Redesigning a minibinder against FliJ

The target was the flagellar export protein FliJ from Nevskia.

Target sequence: MSLSKARLDLLSRVAERNEEEALTALRGAETRLAEQTALHGELGRYLDDYQQRPIASPNPMLLENQRQFIAKLDEALQSQAKAVEAAKGRVAQAREAWMGTRRELRISLLLQEQGAAEDRRIDDRRSQRETDEFALNRHIAAGARYS

Starting binder sequence: SKREEVLRAIADLRELVDDSALPEPVKRILKAQLANLREMVEDDPDNADDVGEEVASKVISVAEADRRARAR

In silico complex, binder last:
């Protein structure tokens, strides 16, 4: 699209804004992943610490209570592992979106440079015609003197 | 009485859990377990010695886990 400078500048500004928004979304997704990963680690460490305690009582109600507690912690840990995987998926999606906006930004900058180069060629040709017309006019005037 | 001492220890541990830096899912699961322990003692006072030992052990483990969580 070989359009006016103003239109090409607008396209680049839109592409820059889209890239910035996508990068912000990617950073947000990465922060969310880090939060979910930290929670998974905290749950795992708590469960490991608790299981290092010796089982102390032959009371069957306490043993069942303890088994249920460990089972619920395991369930929470597995649920959190799934949340970490989902967050990884969201990072991957945000990264792909951001890479797309980077490609569009590069295209818009190339189009902007192509437009600037074409404008310079037009100006150079105009300046050359004005110089040629000036030289021709002096040639004609000089020829009229000698006739 | 031993029963009253154990019920008070359970309440104190619940407060320790509430004030801790432990992850929210751990707090919720701990508080549910403490409610079950309370019921065991309320339903049969003969459970007080066994539950008392378990509660004392949990105080130590919760306090250590809280200390580690705060150090991060």
């Amino acid at each position: 699209m070989s359009l006016s400078k103003a239109r090409l500048d607008l396209l680049s500004r839109v592409a820059e804004r889209n890239e910035e928004e996508a990068l912000t979304a990617l950073r947000g997704a990465e922060t969310r992943l880090a939060e979910q990963t930290a929670l998974h680690g905290e749950l795992g460490r708590y469960l490991d610490d608790y299981q290092q305690r010796p089982i102390a009582s032959p009371n069957p109600m306490l043993l069942e209570n303890q088994r249920q507690f460990i089972a619920k912690l395991d369930e929470a840990l597995q649920s959190q592992a799934k949340a970490v995987e989902a967050a990884k998926g969201r990072v991957a999606q945000a990264r792909e979106a951001w890479m797309g906006t980077r490609r569009e930004l590069r295209i818009s900058l190339l189009l902007q440079e192509q437009g600037a180069a074409e404008d310079r060629r037009i100006d150079d040709r105009r300046s050359q015609r004005e110089t040629d017309e000036f030289a021709l006019n002096r040639h004609i005037a000089a020829g009229a003197r000698y006739s | 009485s031993k029963r009253e001492e154990v019920l008070r220890a359970i309440a104190d541990l619940r407060e320790l859990v509430d004030d801790s830096a432990l992850p929210e899912p751990v707090k919720r699961i701990l508080k549910a377990q403490l409610a079950n322990l309370r019921e065991m003692v309320e339903d049969d006072p003969d459970n007080a010695d066994d539950v008392g030992e378990e509660v004392a052990s949990k105080v130590i483990s919760v306090a250590e886990a809280d200390r580690r969580a705060r150090a991060r």

Every structure and binding outcome described here was predicted by computation, and none was measured.

The first step made the replacements L37S and M40E, and predicted binding deteriorated sharply versus the template (the best design so far, here the starting binder). In binder helix 2, M40 had rested against target M61 and L62, while L37 had grazed target L62 and N65. The variant could not be placed reliably, perhaps because polar side chains suited this greasy patch poorly.

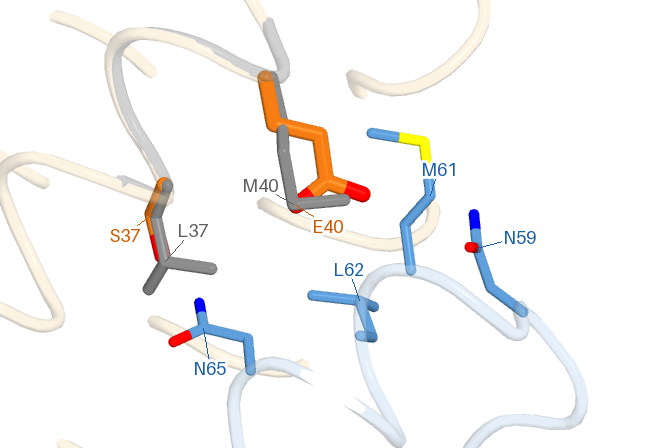
L37S and M40E overlaid on the earlier pose near target M61, L62 and N65, with old side chains gray, new ones orange and target residues blue. Dashes in these pictures mark polar contacts in a single prediction; only those that persist from model to model count as bonds in the text.

Next came Q33V with S61L, and the variant was predicted to bind far more weakly. The leucine settled against target Y46, D49, Y50 and R53, while the valine kept target F69 but no longer reached N65. Losing the long, polar glutamine may have outweighed the new packing.

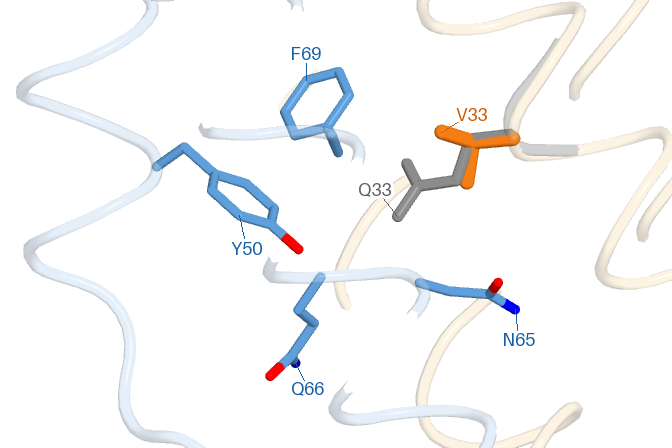
Q33V beside target Y50, N65, Q66 and F69.

The D50A variant bound worse in the model. In binder helix 3, the aspartate had hydrogen-bonded to N59 in a target loop, which alanine's methyl group could not do. Binder E54 also lost its packing against target L62.

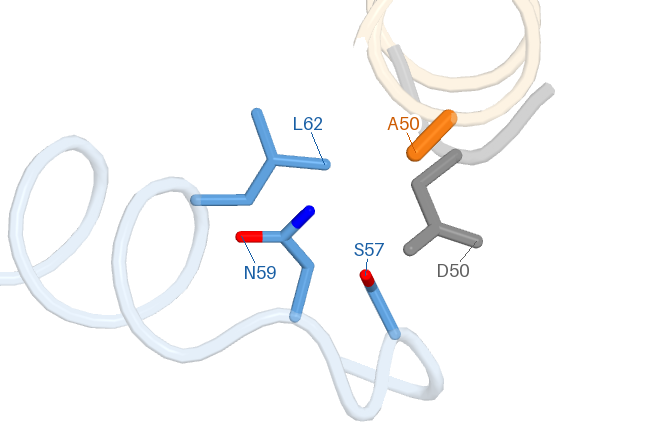
D50A beside target S57, N59 and L62.

With M40F and K58N, computed binding deteriorated steeply. The pair removed a positive charge near target R53 and put a rigid ring where methionine had met target M61 and L62. The ring may have fitted badly, but no dependable pose emerged to show it.

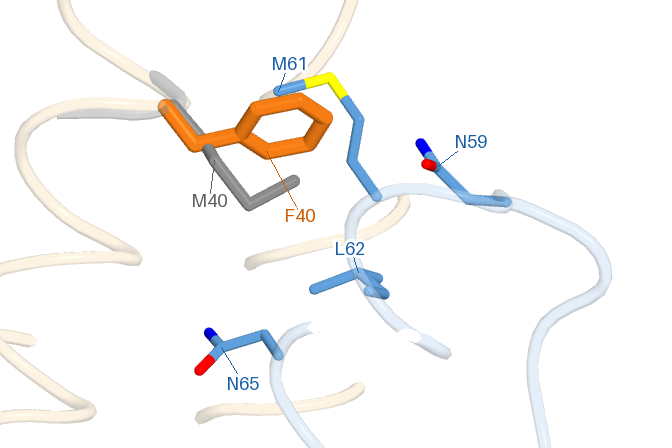
M40F overlaid on the earlier pose near target M61 and L62.

The N36D and S57K variant was predicted to bind tighter, and it became the template. Binder position 36 only brushed target N65 and Q68 before and after, and the lysine gave up serine's hydrogen bond to target R53. These contacts did not explain the gain.

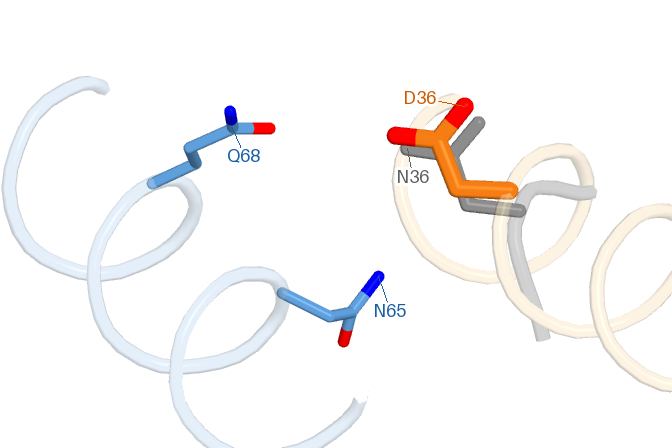
N36D beside target N65 and Q68.

The D50F and R68H variant bound much worse in the prediction. Phenylalanine lay against target N59 and L62, but the hydrogen bonds to N59 from binder positions 50 and 47 vanished. Histidine traded arginine's salt bridge with target D49 for a hydrogen bond and packing with target R45. The new contacts apparently could not replace the lost polar ones.

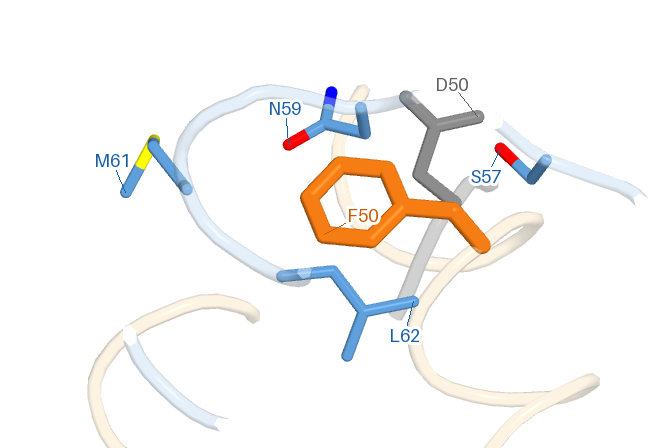
D50F beside target N59, M61 and L62.

With L30S, modelled binding improved over the template, and the serine was carried forward. Leucine had leaned on target F69, whereas serine only skimmed target Y46 and F69. Binder P23 and P25 now reached target L43, and binder Q33 exchanged packing on target N65 for a hydrogen bond to target Y50. The smaller side chain may have let helix 2 seat better.

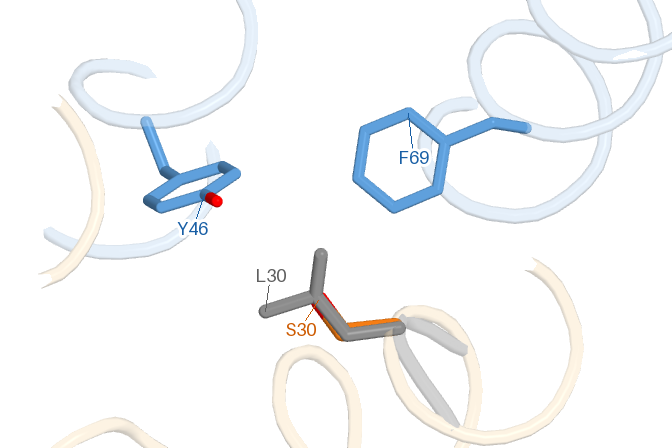
L30S beside target Y46 and F69.

Set against that template, the I29E and K58F variant was expected to bind more weakly. Glutamate touched the same target residues as isoleucine (F69, K72 and L73), but probably paid for placing a charge on a largely nonpolar surface. Phenylalanine also swapped lysine's hydrogen bond to target Y46 for contact with F69, so either replacement could have contributed.

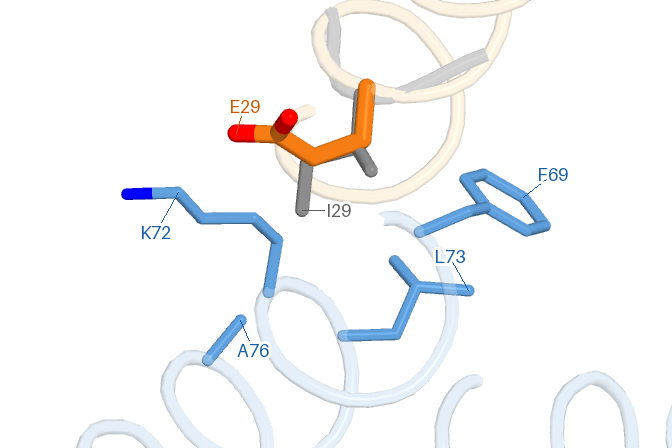
I29E beside target F69, K72 and L73.

The E64L variant was predicted to bind about as well as the template and was not kept. A salt bridge with target R53 gave way to a glancing contact, suggesting that this charge pair added little.

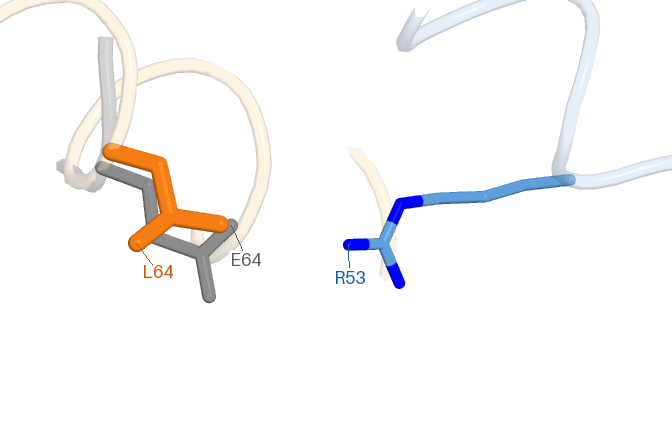
E64L beside target R53.

With L37M and R67A, computed binding held steady, and the template stayed. Methionine kept leucine's contact with target N65 and added target L62, while binder position 67 had no lasting contact either way. Hydrogen bonds to target Y46 and Y50 disappeared elsewhere, possibly cancelling the extra packing.

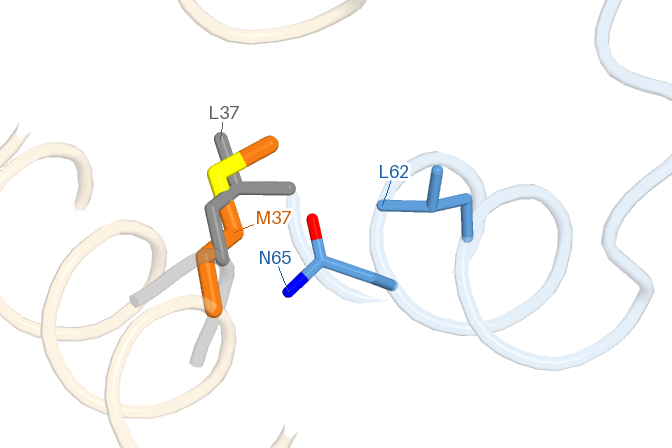
L37M beside target L62 and N65.

The next step paired D36N with K57D, and predicted binding was weaker. The restored asparagine still only grazed target N65 and Q68. Aspartate formed a salt bridge with target R53 in place of lysine's hydrogen bond to the backbone of target P54. Binder Q33 and E54 lost their hydrogen bonds to target Y50, which may have cost more than the bridge supplied.

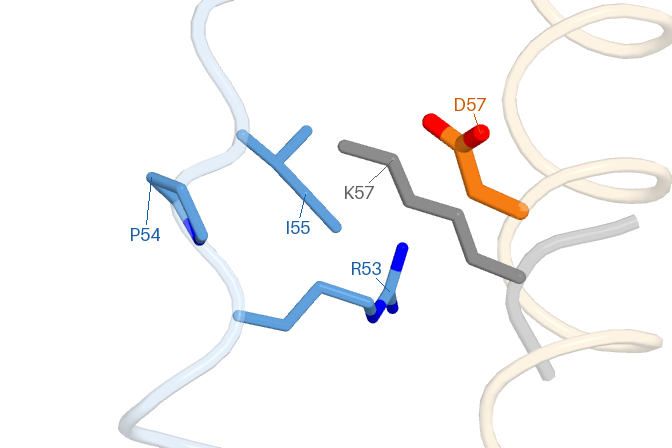
K57D beside target R53, P54 and I55.

The L22R and R68V variant bound far worse in the model and had no trustworthy pose. L22, in a binder loop, had sat against target Y46, and binder R68 had paired with target D49. A hydrophobic contact and a salt bridge were disturbed together, so their effects could not be separated.

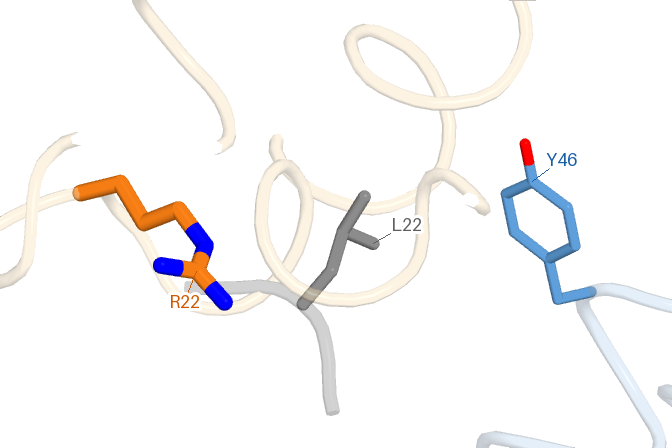
L22R overlaid on the earlier pose near target Y46.

With L22H alone, predicted binding also deteriorated sharply. Histidine did not hold on to target Y46, the binder shifted, and its P23 and P25 left target L43. This suggested that leucine against the tyrosine ring helped anchor the whole loop.

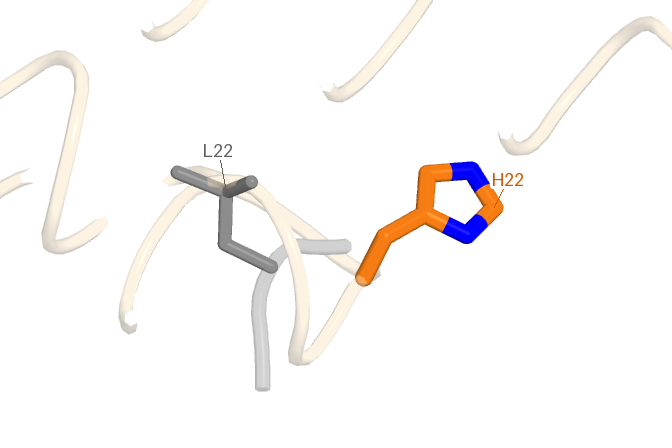
L22H, with the old binder laid onto the new pose.

The S61F and A65S variant was computed to bind tighter and became the template. Binder S61 had offered a hydrogen bond to target R53, whereas phenylalanine spread across target Y46, D49, Y50 and R53. Binder position 65 stayed against target Y46. An aromatic ring among tyrosines was a plausible source of the gain, though neither replacement was tested alone. Leucine had reached the same residues earlier, but in the company of Q33V.

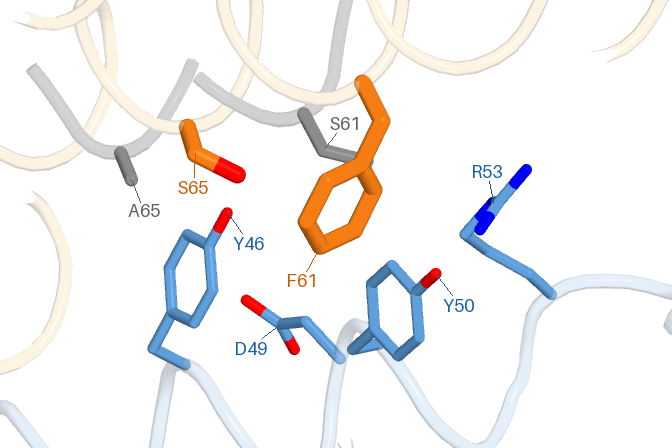
S61F and A65S beside target Y46, D49, Y50 and R53.

The P25V and I29K variant was predicted to bind much worse, with no convincing placement. Proline had touched target L43, and isoleucine had covered target F69, K72 and L73. Lysine may have been repelled by K72 or, like glutamate before it, been too polar for the site. Losing the rigid proline could also have mattered.

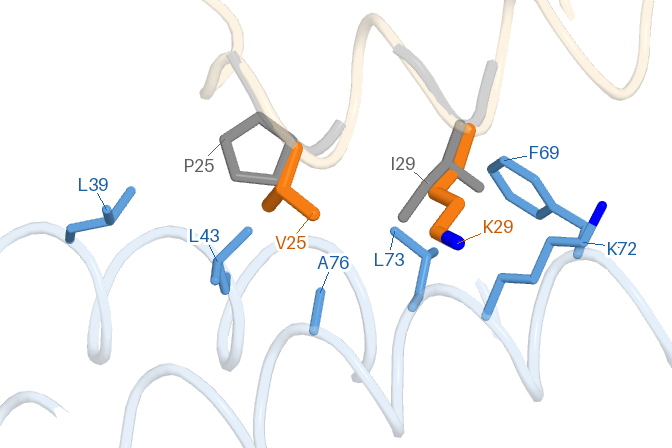
P25V and I29K overlaid on the earlier pose near target L43, F69, K72 and L73.

With K57S, modelled binding held steady, and the template kept its lysine. Serine regained a hydrogen bond to target R53, which lysine had only brushed. This indifference hinted that N36D had mattered more in the earlier N36D and S57K pair, although the template had changed since.

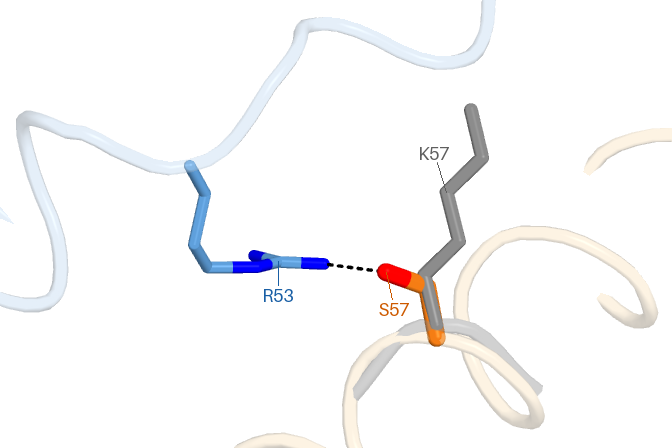
K57S beside target R53.

The N47H variant and the template were predicted to bind about the same, so asparagine stayed. Histidine turned faint contacts into a hydrogen bond with target N59 and packing against target M61. Why these brought no benefit was unclear.

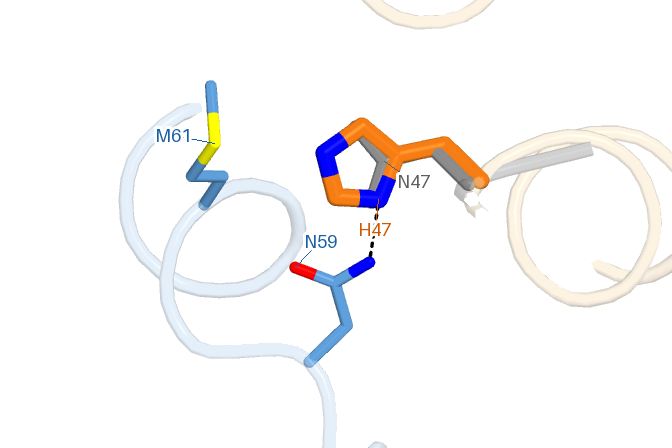
N47H beside target N59 and M61.

The S30L and E54K variant bound far worse in the prediction and could not be positioned reliably. Binder E54 had formed a salt bridge with target R53, lain against L62 and hydrogen-bonded to Q66, so lysine probably faced a like charge. The other replacement undid the helpful L30S near target F69 and may have added to the loss.

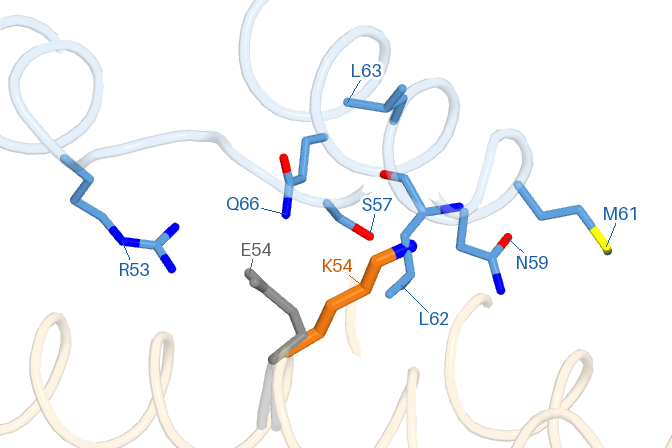
E54K overlaid on the earlier pose near target R53, L62 and Q66.

With L37R and V62S, computed binding deteriorated greatly. Arginine lost leucine's contact with target N65, and serine lost valine's light touch on target Y46. The binder moved, and its Q33 also let go of target N65. Both nonpolar residues may have helped hold the binder's helices in place.

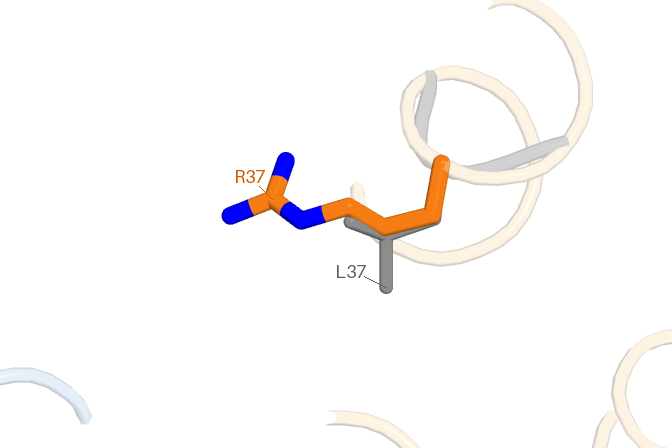
L37R, with the old binder laid onto the new pose.

The best design carried L30S, N36D, S57K, S61F and A65S. It had a confidently modelled interface and was predicted to bind far better than the starting binder.

Final binder sequence: SKREEVLRAIADLRELVDDSALPEPVKRISKAQLADLREMVEDDPDNADDVGEEVAKKVIFVAESDRRARAR

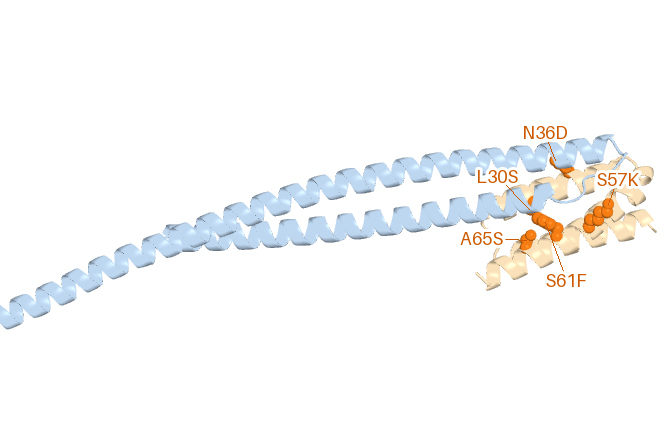
The final complex, with the target pale blue, the binder pale orange and side chains that differ from the start as orange spheres.

Overall, the predictions favored nonpolar side chains on the target's greasy patches: leucine at binder position 22 against target Y46, isoleucine at 29 against target F69 and L73, and methionine at 40 against target M61 and L62, with leucine or methionine nearby at 37. They also favored a small serine at binder position 30 and, together with serine at 65, phenylalanine at 61 across target Y46 and Y50.

The preferred polar contacts were binder D50 with target N59 and, on the evidence of paired replacements, binder Q33 with target N65, binder E54 with target R53 and Q66, and binder R68 with target D49. Aspartate at binder position 36 may have helped too. The predictions argued against charged or polar residues at binder positions 22, 29, 37 and 40, nonpolar ones at 50, and a reversed charge at 54. Extra contacts alone, as at binder positions 47 and 57, did not ensure better predicted binding.